Mutations in a minibinder designed against the FAD assembly factor SdhE

The starting design was a 76-residue helical minibinder that lay with its first and third helices against SdhE from a Gammaproteobacteria bacterium.

Target sequence: MDETKAAARADCERVRWRSRRGMLELDLLLVGFADKRYATLPAGLQADYRALLACDDWVVLDWLRERESPPQRLGAVVEAIREFNRGRLEP

Starting design: SRERRREQLRLIRAYARNARDYGRENGGGFEEYERAAERYYREAYRASSDEEAERAYREASRVYRAFLEEVLRRRQ

Backbone model:
């Protein structure tokens, strides 16, 4: 029980660390999501987000900006990030 | 570790650059974010332990998050 909570906390902390990419436009999309939404995602979407973080920054940005379609497996998590950010980044 | 410390330094430098570039492109008003990130970069660079560097990184990250929130606020 304590080990399960510790593992979940460690996972969230690692994800927050990895979500800070140093690229402004990507950080605007990921940092708040990682801090506020990731912990409440179903485990399957959490795993998809972790897989997304392993992808190249420019590729991820293209998916999030709808310039390219994500792989089918990442579609739901990409949409979750877009939904979290809707109305916050529109010019 | 050395790799972790190197990545922390890279990120803090990116934070300062992002604040500078955004401010220059958007009428100014973000200079204090750049200055704070530059200060924390120097603290992390000069740190005598990984824990000192980590503290500087956490402070730089806190400032950067405030910068990101301000950018988002202005776009609304």
């Amino acid at each position: 029980m304590d080990e399960t909570k510790a593992a979940a906390r460690a996972d969230c902390e690692r994800v927050r660390w990895r979500s800070r990419r140093g690229m402004l436009e990507l950080d605007l999309l990921l940092v708040g999501f990682a801090d506020k939404r990731y912990a409440t995602l179903p485990a399957g979407l959490q795993a998809d987000y972790r897989a997304l973080l392993a992808c190249d920054d420019w590729v991820v940005l293209d998916w999030l900006r709808e310039r390219e379609s994500p792989p089918q497996r990442l579609g739901a998590v990409v949409e979750a990030i877009r939904e979290f950010n809707r109305g916050r980044l529109e010019p | 570790s050395r790799e972790r410390r190197r990545e922390q330094l890279r990120l803090i430098r990116a934070y300062a650059r992002n604040a500078r570039d955004y401010g220059r492109e958007n009428g100014g008003g973000f200079e204090e974010y750049e200055r704070a990130a530059e200060r924390y970069y120097r603290e992390a660079y000069r740190a005598s332990s990984d824990e000192e560097a980590e503290r500087a990184y956490r402070e730089a990250s806190r400032v950067y998050r405030a910068f990101l929130e301000e950018v988002l606020r202005r776009r609304q």

The binder's first helix met target W17, G22 and L24. Its third helix also reached W17 and L24, covered target D27, L28, V31 and L89, and formed salt bridges with target E25, D35 and R88. All structures and binding effects described here came from computer models and their scoring, with nothing measured. Mutated positions always belong to the binder, and the starting design served as the first lead.

1. The first candidate changed R to Q at position 10 and L to Q at position 11. R10 had grazed target R21, and L11 had lightly touched target W17, R20, R21 and G22. The pair was predicted to be deleterious. Q11 hydrogen-bonded to the backbone of target R20, but Q10 made no steady contact and binder N18 stopped packing against target L24.

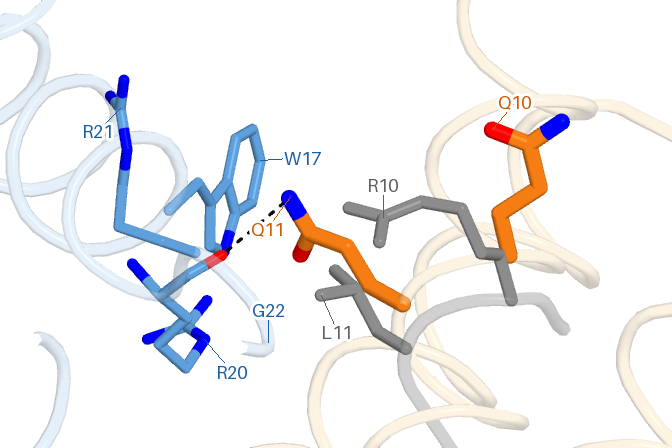
R to Q at position 10 and L to Q at position 11, with old side chains in gray, new ones in orange, and target W17, R20, R21 and G22 in blue. Only one of the repeated predictions is pictured each time, with dashes for its possible hydrogen bonds; the text counts only contacts that most of the models share.

2. F to D at position 67 was combined with Q to K at position 76. F67 had rested on target L24, while Q76 had brushed target G87 and R88. This candidate ranked far worse, and the model could not place it reliably. A carboxylate would suit the nonpolar L24 poorly, although the two mutations were not separated.

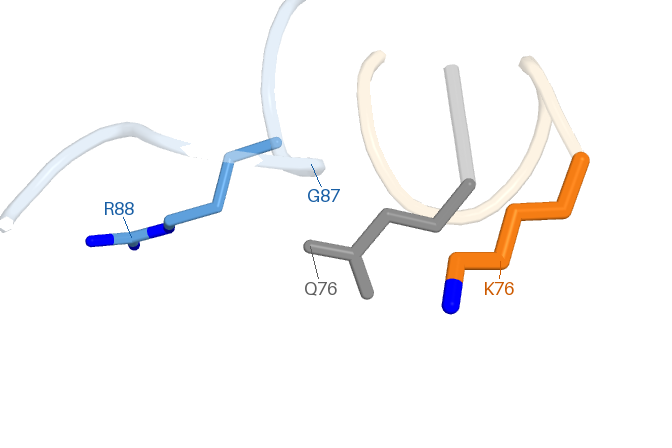
Q to K at position 76, overlaid on the lead's pose, with target G87 and R88.

3. A single mutation, L to F at position 68, replaced a side chain nestled against target D27, L28 and V31. By the model, the candidate was far less likely to bind, and its orientation was uncertain. The rigid ring was probably too bulky for the space leucine had filled.

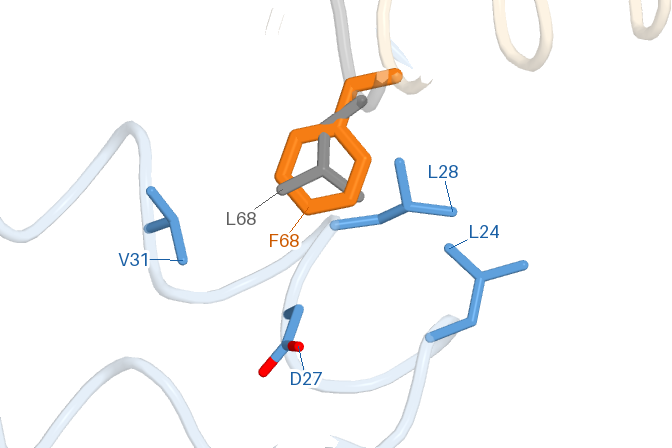
L to F at position 68, with target L24, D27, L28 and V31.

4. E to A at position 51 accompanied R to V at position 65. E51 had no steady target contact; R65 had formed a salt bridge with target D35 but lay near the like-charged target K36. The pair was predicted to be beneficial and became the current lead. V65 only skimmed target R20 and V31, while binder S61 gained a hydrogen bond to R20. Relief of charge repulsion may have outweighed the lost bridge, though A51 could also have contributed.

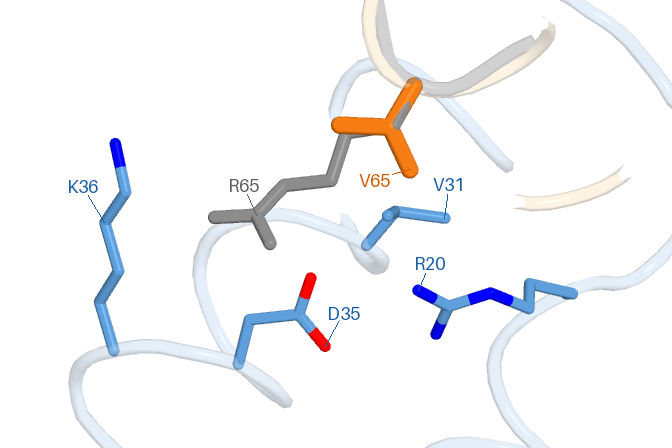
R to V at position 65, with target R20, V31, D35 and K36.

5. F to I at position 67 and L to H at position 68 altered neighbors covering target L24 and target D27, L28 and V31, respectively. The result was far inferior by the score, with no dependable binding geometry. A smaller side chain beside a polar ring plausibly matched this largely hydrophobic surface poorly.

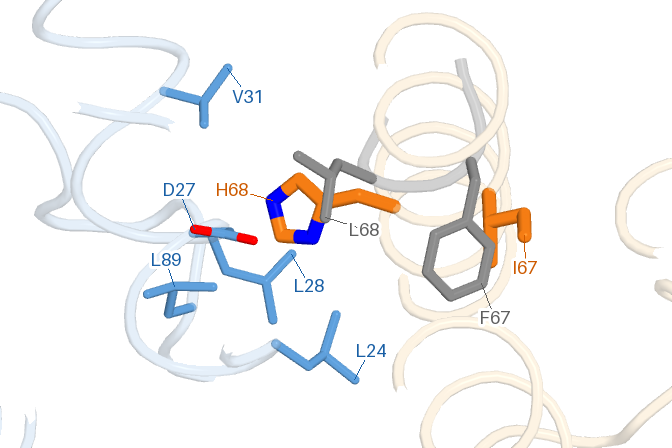
F to I at position 67 and L to H at position 68, overlaid on the lead's pose, with target L24, D27, L28 and V31.

6. L to V at position 11 came with N to Q at position 18. L11 had skirted target R20, R21 and G22; N18 had hydrogen-bonded to the G22 backbone and packed against target L24. The predicted effect was strongly harmful. V11 lost steady contact, Q18 lacked the hydrogen bond, and binder A14 left G22. Glutamine's extra methylene may have misplaced the amide.

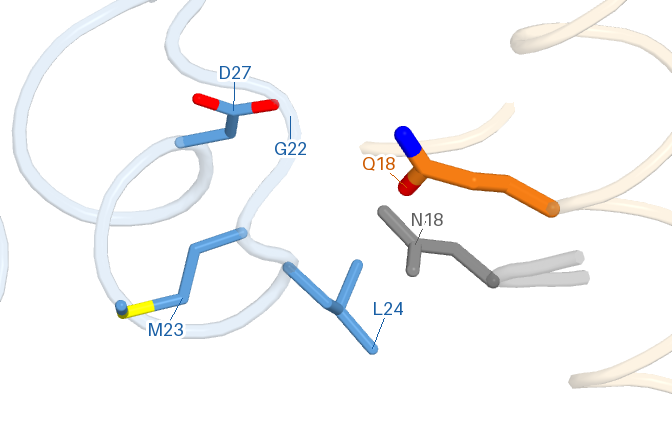
N to Q at position 18, with target G22, M23, L24 and D27.

7. L to A at position 11 removed the side chain bordering target R20 to G22, and L to K at position 72 replaced one lying on target L28, R88 and L89. Together they were predicted to be neutral and were not retained. A11 made no steady contact and K72 kept only L28, while binder A14 and N18 lost packing. New contacts from binder Y15, Y57 and S61 to target R20 perhaps compensated.

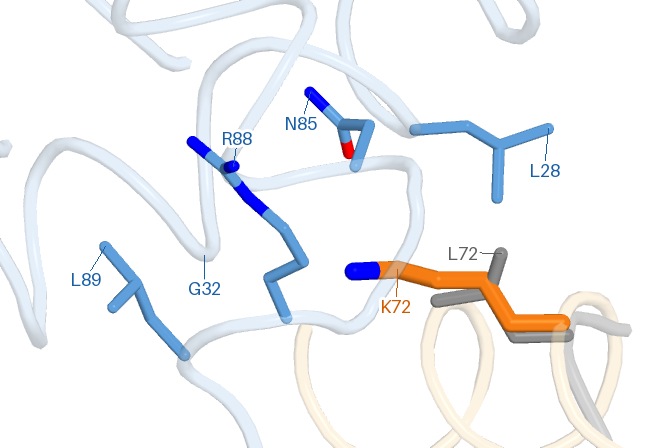
L to K at position 72, with target L28, R88 and L89.

8. This candidate carried A to R at position 14, which sat against target G22, and V to E at position 65, which grazed target R20 and V31. It ranked about level with the current lead, which stayed. R14 still met G22, and E65 packed on V31 and formed salt bridges with target R16 and R20. Lost packing between binder N18 and target L24, and between binder L72 and target R88, may have offset these gains.

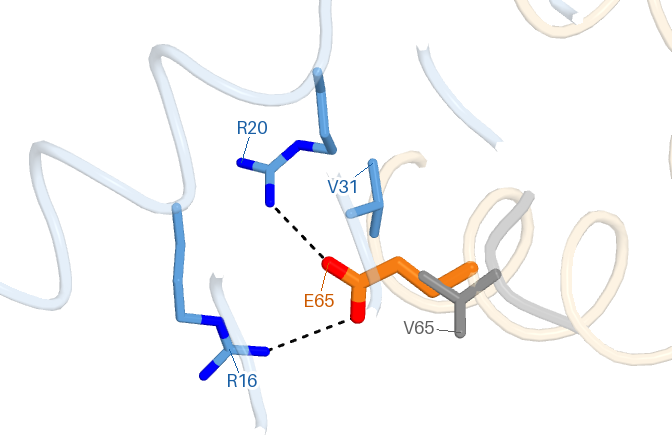
V to E at position 65, with target R16, R20 and V31.

9. R to A at position 4 was paired with R to Y at position 75. R4 had brushed target W17, and R75 had formed a salt bridge with target E25. The candidate was inferior by the score. A4 made no steady contact, Y75 lay against target L89, and binder S61 lost its hydrogen bond to target R20. The new packing possibly failed to repay the lost polar interactions.

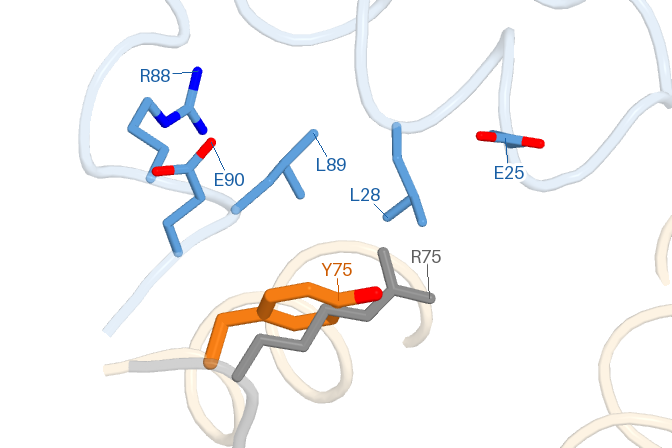
R to Y at position 75, with target E25, L28, R88 and L89.

10. R to M at position 4 and N to M at position 18 replaced a glancing contact with target W17 and the hydrogen-bond partner of target G22. The model rated binding much less likely. M4 still grazed W17 and M18 packed against target G22 and L24, but binder A14 lost G22. As with glutamine, the missing backbone hydrogen bond was a likely cost.

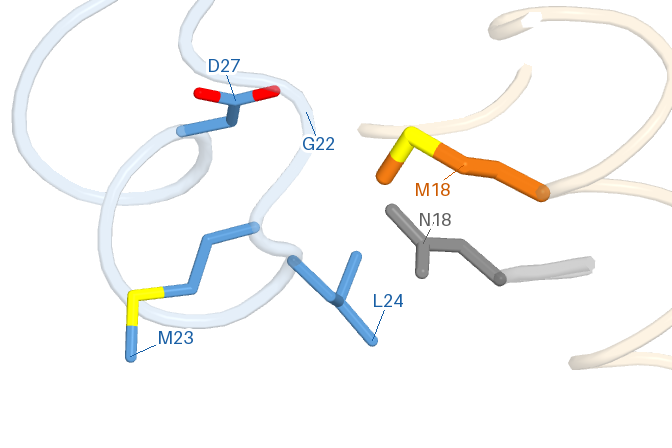
N to M at position 18, with target G22, M23, L24 and D27.

11. Y to R at position 15 and S to M at position 61 both concerned target R20, which Y15 had lightly touched and S61 had hydrogen-bonded. The pair was predicted to be severely deleterious, and no reliable complex emerged. Adding positive charge near this arginine while removing its polar partner could explain the result.

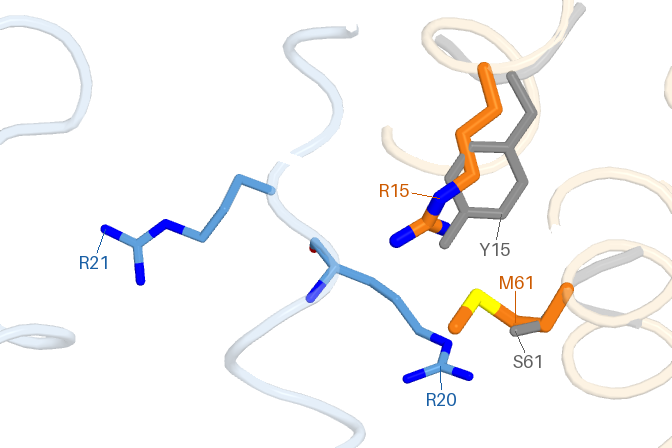
Y to R at position 15 and S to M at position 61, overlaid on the lead's pose, with target R20 and R21.

12. Y to F at position 22 removed the hydroxyl from a ring lying against target L24. The mutation was predicted to be harmless, and the lead was unchanged. F22 kept the contact, suggesting that the hydroxyl contributed little.

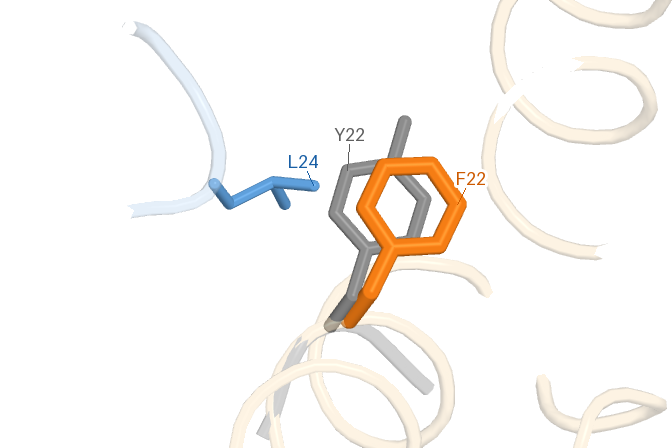
Y to F at position 22, with target L24.

13. L to I at position 11 reshaped the side chain loosely touching target R20, R21 and G22. The candidate ranked far worse. I11 retained only a faint contact with R20, too small a change to explain the drop. Since alanine had been tolerated in candidate 7 and valine had appeared in a poor candidate, β-branching may have strained the helix or its fit.

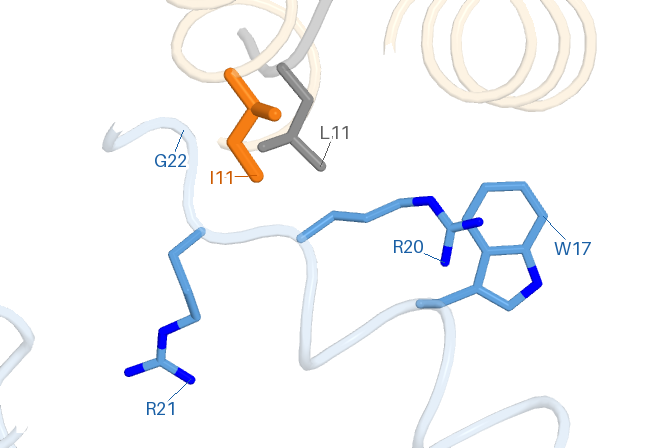
L to I at position 11, with target W17, R20, R21 and G22.

14. Y to M at position 15, beside target R20, was joined by V to Y at position 71, which packed against target L28. The score placed this candidate far below the current lead. M15 had no steady contact, Y71 spanned target L24 and L28, and the binder shifted, losing the bridge from its R75 to target E25. The larger ring may have forced that movement.

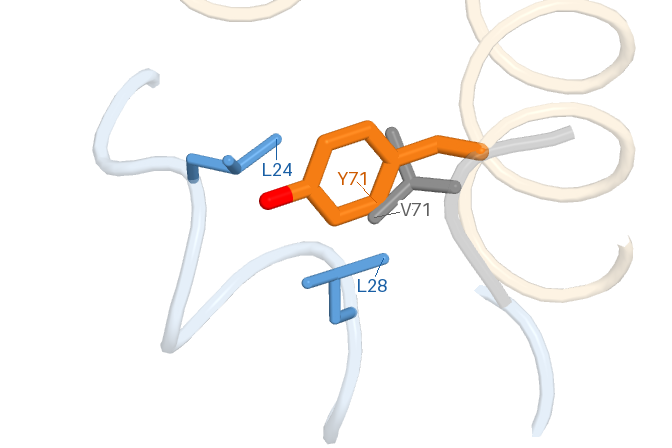
V to Y at position 71, with target L24 and L28.

15. Y to G at position 22 removed the whole side chain covering target L24. A large harmful effect was predicted. Binder G22 scarcely reached L24, although binder R58 gained contact with target W17. Because phenylalanine had been tolerated, loss of the ring was a likely cause, along with glycine's tendency to loosen helices.

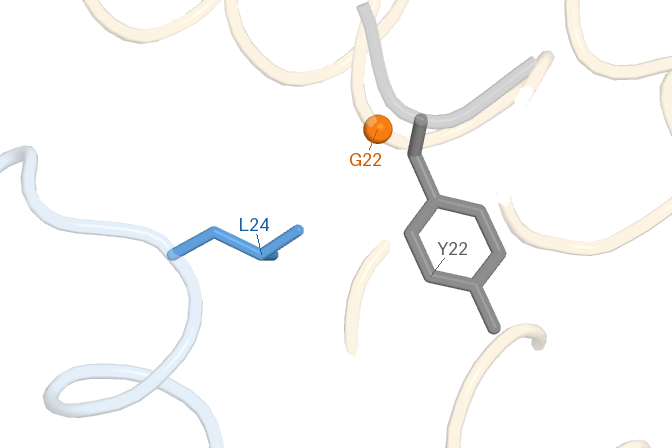
Y to G at position 22, with target L24.

16. R to E at position 58, which had no steady target contact, was combined with L to I at position 72, which met target L28, R88 and L89. The candidate was superior by the score and became the current lead. I72 kept the same partners and E58 still had none, while binder Y57 hydrogen-bonded to target R20 and binder S61 packed against it. Reduced positive charge near the target's arginines or a better fit at position 72 may have helped.

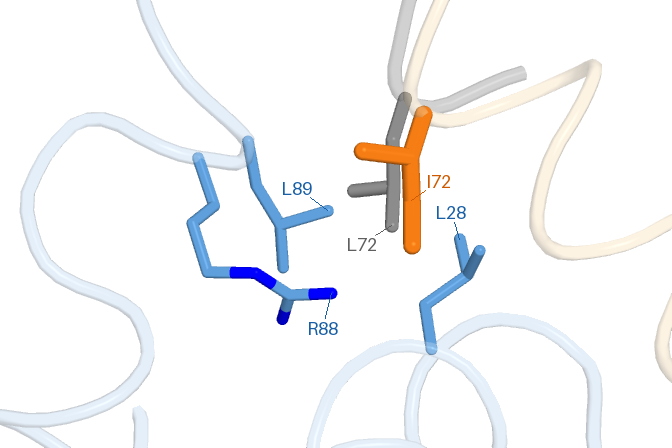
L to I at position 72, with target L28, R88 and L89.

17. N to W at position 18 and Y to R at position 64 replaced hydrogen-bond partners of the target's G22 backbone and D27, respectively; Y64 had also packed against D27. Binding became far less likely by the model, which found no convincing placement. Tryptophan may have crowded the G22 loop, and arginine, despite its complementary charge, may not have substituted for the tyrosine ring.

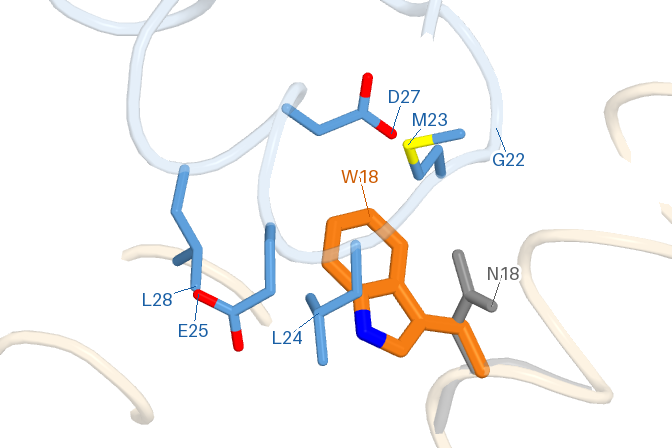
N to W at position 18, overlaid on the lead's pose, with target G22, M23, L24 and D27.

18. S to D at position 61 changed a residue that hydrogen-bonded to and packed against target R20. The mutation was predicted to be beneficial and was retained. D61 formed salt bridges with target R16 and R20. Binder Y57 lost its hydrogen bond to R20, but binder Q8 and L11 settled against target W17, and L11 also against R20. Charge complementarity was the likely reason for the gain.

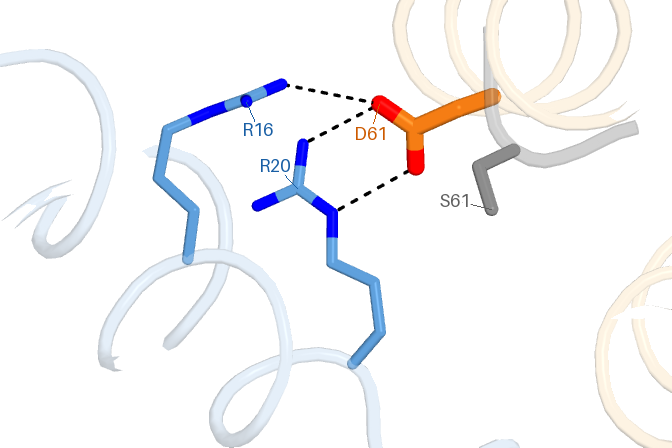
S to D at position 61, with target R16 and R20.

Candidate 18 was the best overall and ranked far better than the starting design, with a confidently predicted interface. It carried E to A at position 51, R to E at position 58, S to D at position 61, R to V at position 65 and L to I at position 72.

Final design: SRERRREQLRLIRAYARNARDYGRENGGGFEEYERAAERYYREAYRASSDAEAERAYEEADRVYVAFLEEVIRRRQ

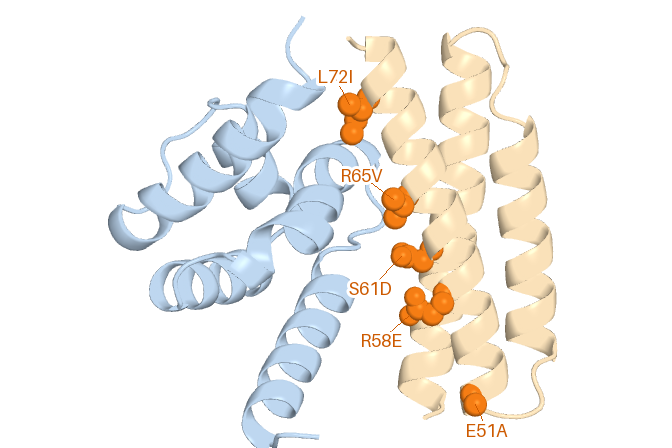
The final complex, with the target in pale blue, the binder in pale orange and side chains differing from the start as orange spheres.

The predictions favored a closely fitted hydrophobic surface over target L24, L28, V31 and L89: aromatic rings at binder positions 22 and 67, leucine at 68, valine at 71 and isoleucine or leucine at 72. Around it, they favored N18 for the target's G22 backbone, Y64 for target D27, R75 for target E25, and aspartate at 61 for target R16 and R20. Binder R4, E7, Q8, L11 and Y57 covered target W17. The results argued against a larger ring at 68, glycine at 22 and isoleucine at 11. Less directly, since the evidence came from paired mutations, they disfavored replacing N18, enlarging V71, making 67 or 68 polar, and placing positive charge near the target's basic residues.